The target, a CheW-like domain-containing protein from an endosymbiont of Galathealinum brachiosum: MSEEIKCMILKINGDELLMPNASVAEIIPIKNIINVANKPAWMLGYLDWRGHSVPLVSFEAMGEVRMPSLASGNVKAAVLFSIGEDSNFPFMSILMQDAPSIINVKEADVISNKEKINHPAVGDKVMMADGTYSIINLEKLESIVKEVMTH

The starting design, a 69-residue minibinder: DELMEEIREEFREQEEVFRRRMRRRREGGGDEEEDERIMRDQKWLVIVGFLLLQLLIARRARRLREELQ

Computed backbone of the complex, before any changes:
């Protein structure tokens, strides 16, 4: 008997991230990025969102293969819930190249096993009828972002 | 199996509860203790969501292996 999970597809440069819909707090336009000095290229800065200073990261740049585009257009941020114990780090965000999609993922939709993983915050890859998706390791992503935020 | 069904039903119920709480929060009906409970419940929902997704994929991989034997 097949089970299904409502998921969101986040569109980044050269890949699509698949995650449970519940992990996404909000999709917001990118207006003002508060820049920071002396950070990795994937650390784009901070967004002011609902009274929080939320780090904005480029997921693809963490893999050191591709760079995001910040040119005017359809770029948005997906604000994600952090799952760690640090109450001072409740949210983080990922730069997207376009609006996300919502799908219900069923066991029958999965076609094959994962490909080789060479991204520090990808936990799995899955092939489905419409292509390949990366499933993030949210705990690892949180750890990577948090480490950069400490001086 | 029955455990997976129970986890899936709990996930649906908690997702609906979260949506109602967030709607009420926007209308100004929350306090600090309520906000903490909402965040804790959402954190759990995120963890369970990723677990369910991984289990779904693992079940598919197991079934495909069994078909090859």

The binder laid two helices against the target. Its second helix covered a hydrophobic stretch that included target residues Ile5, Met19, Phe81, Ile83 and Ile135, and brought arginines up to the target's Glu107. Its first helix passed the target's acidic N-terminus. Every structure and binding outcome here was computed, and none was measured.

The first design swapped Leu53 to Ala, Arg60 to Gln and Leu64 to Tyr, and predicted binding was sharply reduced. Leu53 had nestled against the target's Ile5, Cys7 and Ile135, while Arg60 had hydrogen-bonded to target residues Glu107 and Val110. Leu64 had only grazed the surface. The variant found no reliable pose, perhaps because both well-connected side chains were shortened.

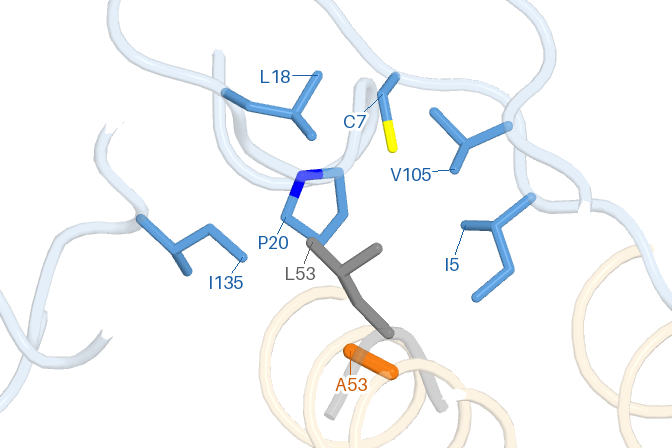
Leu53 to Ala overlaid on the earlier pose near target Ile5, Cys7 and Ile135, with the old side chain gray, the new one orange and target residues blue. Throughout, dashed lines are the polar contacts of just the one model drawn; the text follows the consensus of the predictions, so the two can differ.

With Arg60 to Trp alone, predicted binding went down, and no convincing complex emerged. Arginine had lain along the target's Glu107 and Val110 and donated a hydrogen bond to the Val110 backbone. A rigid indole probably could not match that flexible, polar reach.

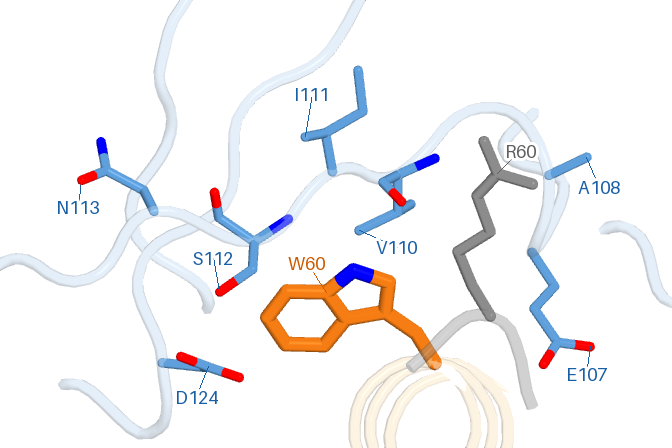
Arg60 to Trp beside target Glu107, Ala108 and Val110.

The consequence of Glu15 to Met, Gln42 to Arg, Lys43 to Arg and Arg63 to Leu was weakened binding in the model. Gln42 and Lys43 had hydrogen-bonded to the target backbone at Ala22 and Gly84, respectively, and Arg63 had formed a salt bridge with the target's Glu107. Leucine cannot make that bridge, but without a dependable pose no single swap could be blamed.

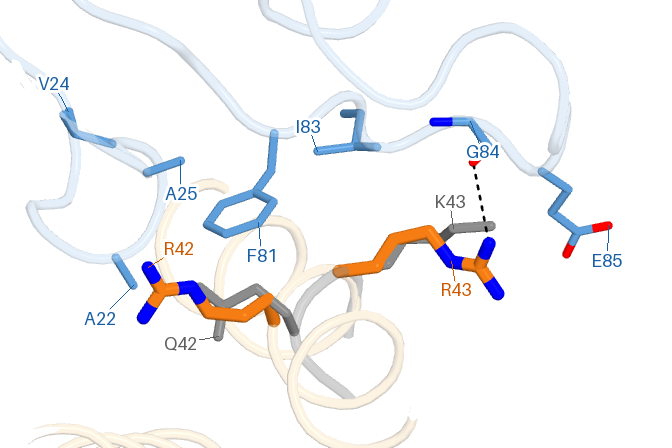
Gln42 to Arg and Lys43 to Arg near target Ala22, Phe81, Ile83 and Gly84.

Under the Leu53 to Tyr swap, interaction with the target was predicted to be disfavoured. The binder's placement became uncertain, suggesting that the space among the target's Ile5, Cys7 and Ile135 suited leucine better than a longer ring with a polar tip.

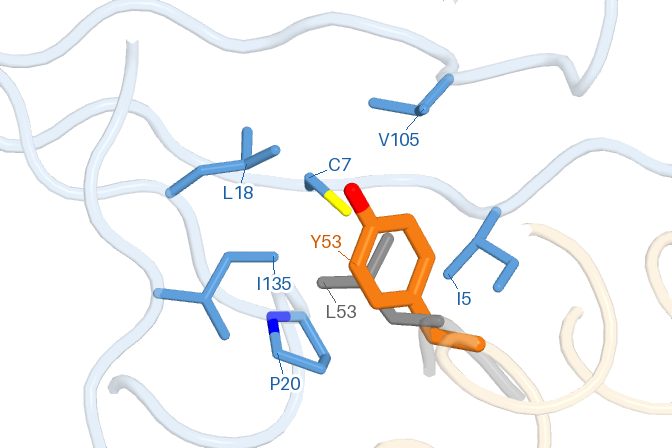
Leu53 to Tyr overlaid on the earlier pose near target Ile5, Cys7 and Ile135.

By the model's reckoning, Arg8 to Tyr, Lys43 to Ser, Val46 to Thr and Leu56 to Glu made a far weaker binder than the running best, with no settled pose. Arg8 had paired with the target's Glu3, Lys43 and Val46 had covered its Ile83, and Leu56 had touched its Ile5, Val105 and Glu107. Polar groups on greasy surfaces, and a new negative charge beside Glu107, were plausible costs.

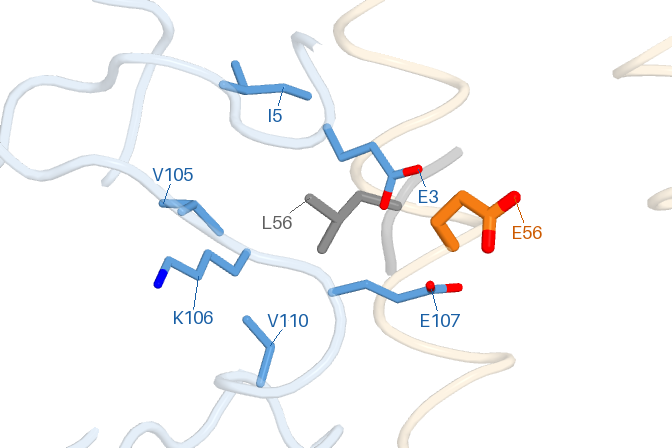
Leu56 to Glu near target Ile5, Val105 and Glu107.

Following Ile47 to Trp, predicted binding was reduced. Isoleucine had rested on the target's Ile83, and the variant could not be placed with confidence. The much larger ring may have crowded that small hydrophobic contact.

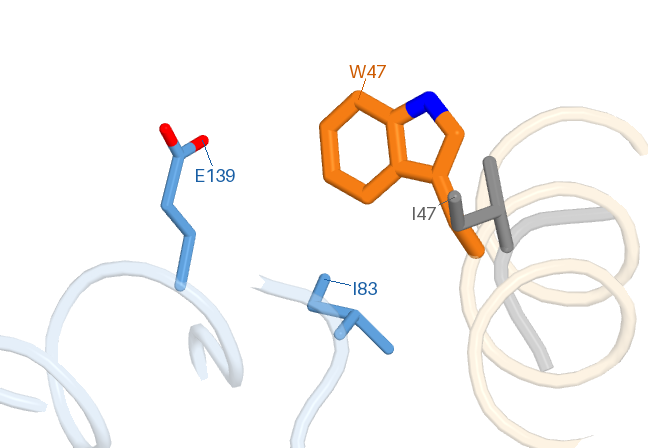
Ile47 to Trp overlaid on the earlier pose near target Ile83 and Glu139.

For Met39 to Val, Lys43 to Leu and Leu52 to Tyr, computed binding went down. Met39 had reached the target's Phe81 and Phe91, Lys43 its Gly84 backbone, and Leu52 its Ile5. Valine has less reach and leucine's side chain cannot hydrogen-bond, though the uncertain pose left the cause open.

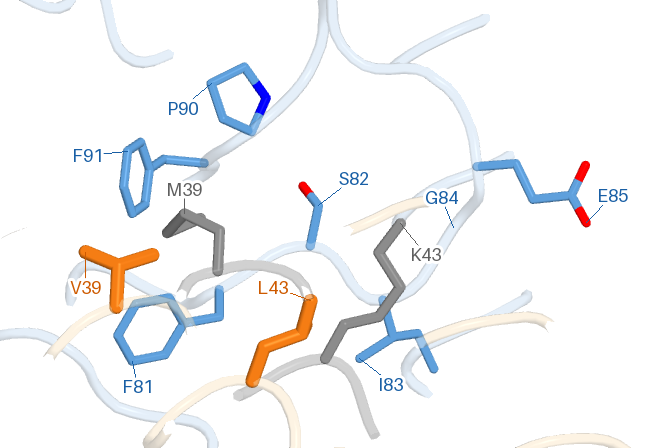
Met39 to Val and Lys43 to Leu near target Phe81, Ile83, Gly84 and Phe91.

Swapping Phe50 to Val, Gln54 to Asp, Leu56 to Ile and Arg59 to Met weakened predicted binding and left no clear docking arrangement. Phe50 had spread across the target's Met19, Pro20, Ile135, Ile136 and Leu138, which valine is probably too small to cover. Methionine also removed the charge that had paired Arg59 with the target's Glu107.

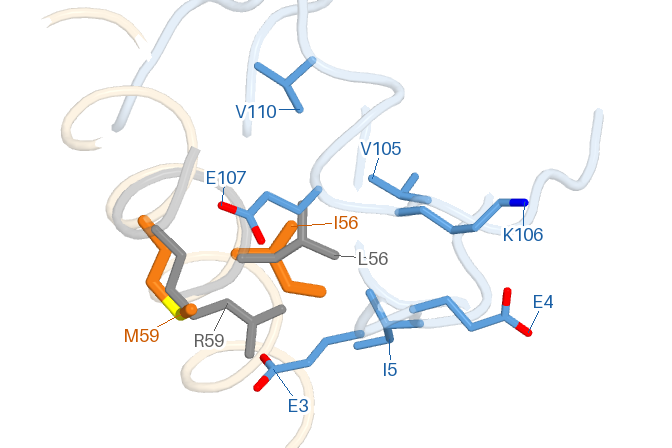
Leu56 to Ile and Arg59 to Met near target Val105, Lys106 and Glu107.

With Arg8 to Tyr on its own, the modelled interaction was strongly favoured, and this design became the running best. The salt bridge to the target's Glu3 gave way to a ring lying against its Glu3 and Glu4. The binder's Phe11 took over the target's Ile5 from Leu52 and Leu56, and the binder's Arg12 hydrogen-bonded to the target backbone at Ser2 and Glu4. The gain seemed to come from settling the target's N-terminus against the first helix.

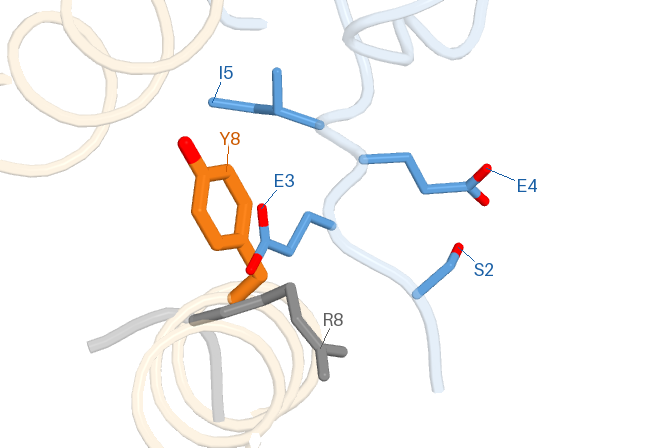
Arg8 to Tyr beside target Ser2, Glu3, Glu4 and Ile5.

The model rated Glu10 to Tyr, Gln14 to Glu and Ala61 to Arg about as good a binder as the running best, so they were not kept. Positions 10 and 14 made no lasting contact before or after. Arg61 reached further than alanine, forming a salt bridge with the target's Asp124 and a hydrogen bond to its Lys125 backbone, but these brought no net gain.

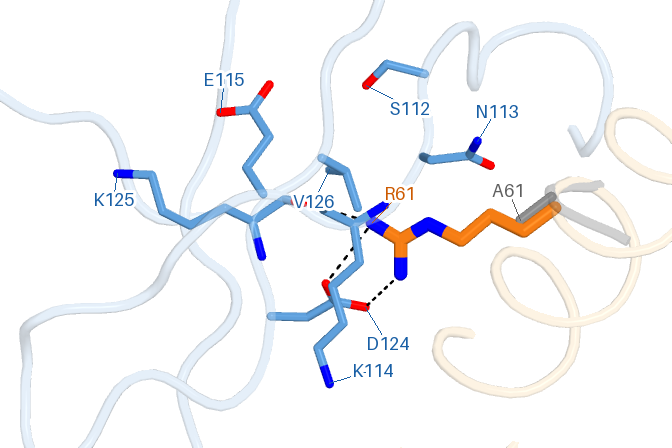
Ala61 to Arg near target Lys114, Asp124 and Lys125.

Following Tyr8 to Arg, Glu15 to Met, Phe50 to Lys and Ile57 to Met, predicted binding was greatly reduced, with no trustworthy pose. Tyr8's ring was gone, as was the Glu15 side chain that had hydrogen-bonded to the target's Asn21 and Ala22. Ile57 had touched the target's Val110, Val126 and Ile135. Lysine on Phe50's hydrophobic patch looked especially costly, although it was not tested alone.

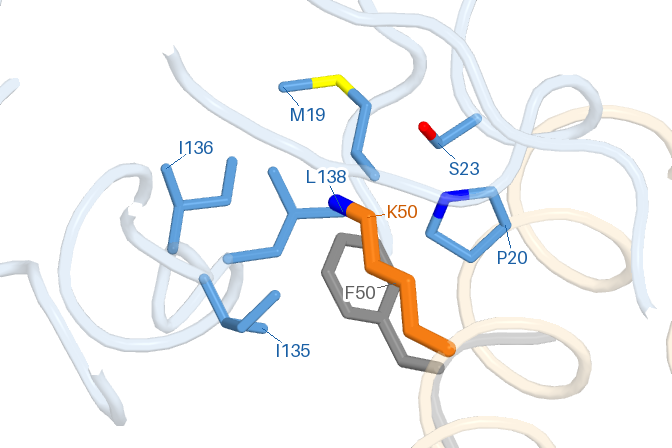
Phe50 to Lys overlaid on the earlier pose near target Met19, Pro20, Ile136 and Leu138.

With Asp1 to Tyr, Arg26 to Pro and Arg60 to Ile, predicted binding went down steeply. Positions 1 and 26 lost touch with the target's Glu3 and Arg50, respectively. Ile60 still leaned on the target's Glu107 and Val110 but lacked the hydrogen bond to Val110. That loss may have mattered, as may proline's tendency to disrupt a helix.

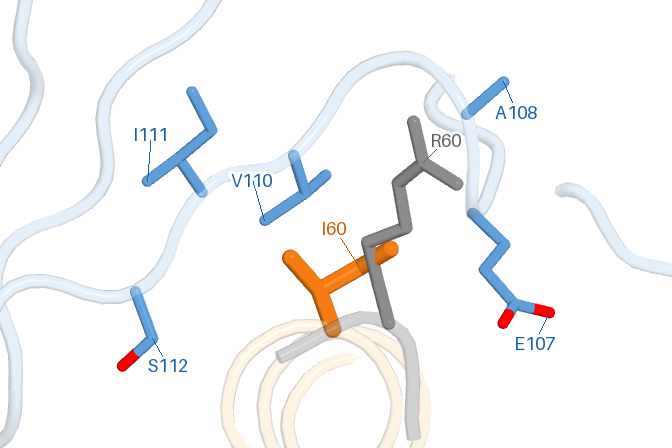
Arg60 to Ile beside target Glu107, Val110 and Ile111.

The consequence of Phe11 to Ser was greatly weakened binding in the prediction. Phenylalanine had covered the target's Ile5, whereas serine made no consistent contact. The binder's Tyr8, Leu52 and Leu56 picked up Ile5, but its Arg12 lost the hydrogen bonds to the target's Ser2 and Glu4. In this background, Phe11 apparently held the N-terminal arrangement together.

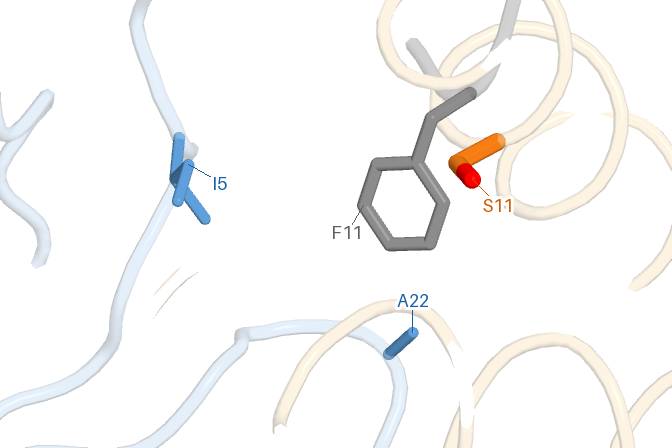
Phe11 to Ser near target Ile5 and Ala22.

Under Val48 to Ile, the computed interaction was essentially unaffected, and the running best stayed. Neither side chain had a regular contact with the target, so an extra methylene probably mattered little.

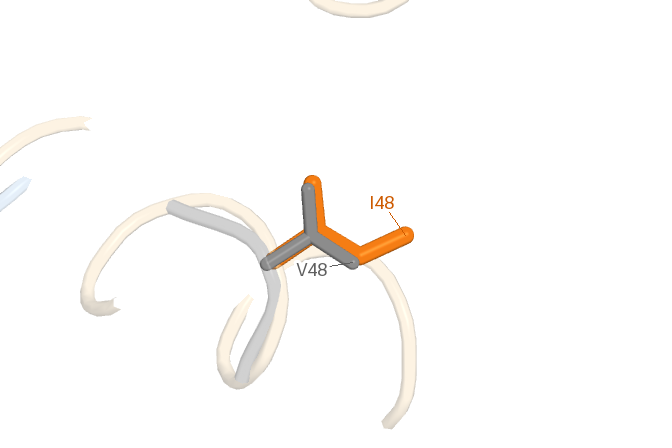
Val48 to Ile, with no target residue close enough to be drawn.

By the model's reckoning, Met4 to Ala, Gln42 to Met and Ala61 to Arg made a stronger binder, which became the running best. Ala4 still touched the target's Glu3. Met42 gave up glutamine's hydrogen bond to the target's Ala22 but stayed on its Phe81, a natural partner for methionine, now joined by the binder's Met22. Arg61 again engaged the target's Asp124 and Lys125. It had done so earlier without a net gain, so the credit belonged to the set.

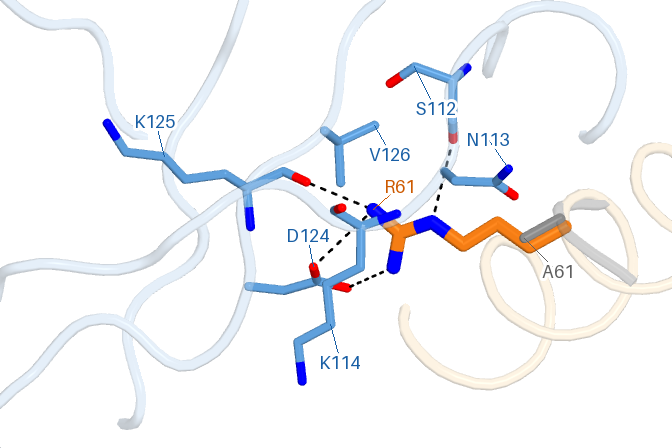
Ala61 to Arg near target Asn113, Lys114, Asp124 and Lys125.

Following Leu56 to Arg, Arg60 to Ile, Leu64 to Ile and Arg65 to Gln, predicted binding was much reduced and the pose became unreliable. Leu56 had lain against the target's Val105, Lys106 and Glu107, while positions 64 and 65 had only brushed the surface. Charging position 56 and again losing Arg60's hydrogen bond to the target's Val110 were the likelier causes.

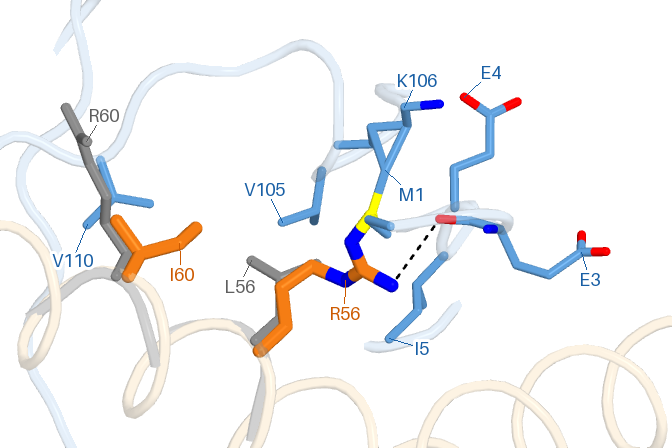
Leu56 to Arg and Arg60 to Ile near target Val105, Lys106 and Val110.

With Ala4 to Leu, Tyr8 to Arg, Glu10 to Tyr and Phe11 to Ser, predicted binding went up, and all were kept. Leu4 stayed against the target's Glu3, Arg8 regained its salt bridge there, and Tyr10 merely skimmed the target's Pro20 and Ala22. Ser11, so costly on its own, now hydrogen-bonded to the target's Glu4 backbone, while the binder's Ile7 moved onto target residues Glu3, Glu4 and Ile5. Together the swaps seemed to offer another way to hold the N-terminus, with Ile7 inheriting Phe11's role.

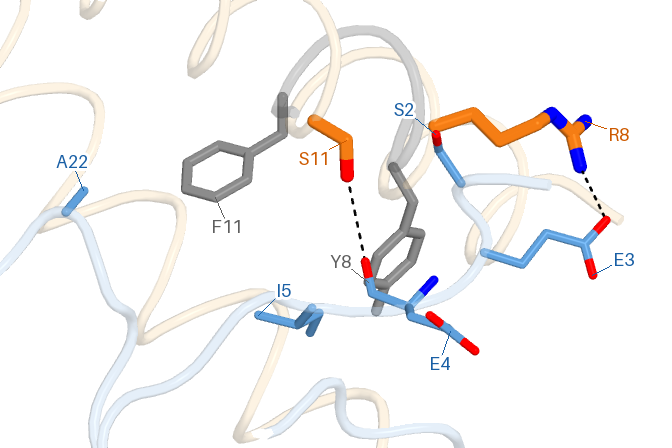
Tyr8 to Arg and Phe11 to Ser beside target Glu3, Glu4 and Ile5.

That design was the best overall, with a confident modelled interface and predicted binding far better than the start. It carried Leu4, Tyr10, Ser11, Met42 and Arg61, with position 8 back at arginine.

The final sequence: DELLEEIREYSREQEEVFRRRMRRRREGGGDEEEDERIMRDMKWLVIVGFLLLQLLIARRRRRLREELQ

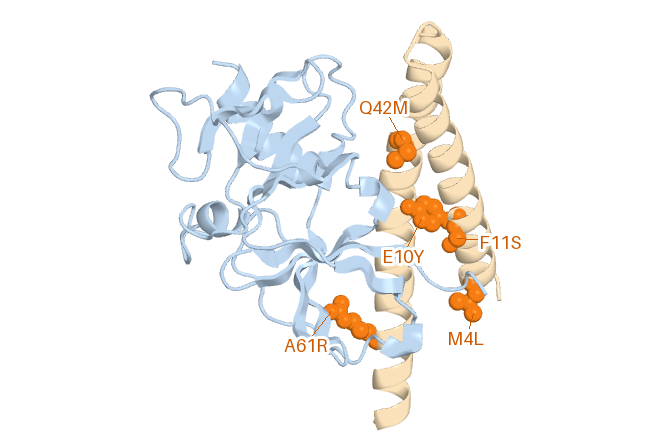
The whole final complex, with the target pale blue, the binder pale orange and side chains that differ from the start as orange spheres.

For this target, the predictions favour a hydrophobic face on the binder's second helix. Phe50 covers the target's Met19, Pro20, Ile135, Ile136 and Leu138, and Leu53 fits against its Ile5, Cys7 and Ile135. Met39, Met42, Val46 and Ile47 line the surface around the target's Phe81 and Ile83. Large aromatics at binder positions 47 and 53 were disfavoured, as were designs that included a shrunken side chain at 50 or 53 or a charge at 50 or 56.

Further along, the predictions favour arginines: binder positions 59 and 63 pair with the target's Glu107, 61 pairs with its Asp124, and 60 hydrogen-bonds to its Val110 backbone. Every design that replaced Arg60 fared worse.

On the first helix, they favour hydrophobic cover for the target's Ile5 and hydrogen bonding to its nearby backbone. The binder's Tyr8, Phe11 and Arg12 supplied one such arrangement, and Ile7, Arg8 and Ser11 another. These positions are best chosen together, since a swap that was costly in one setting belonged to the top predicted design in another.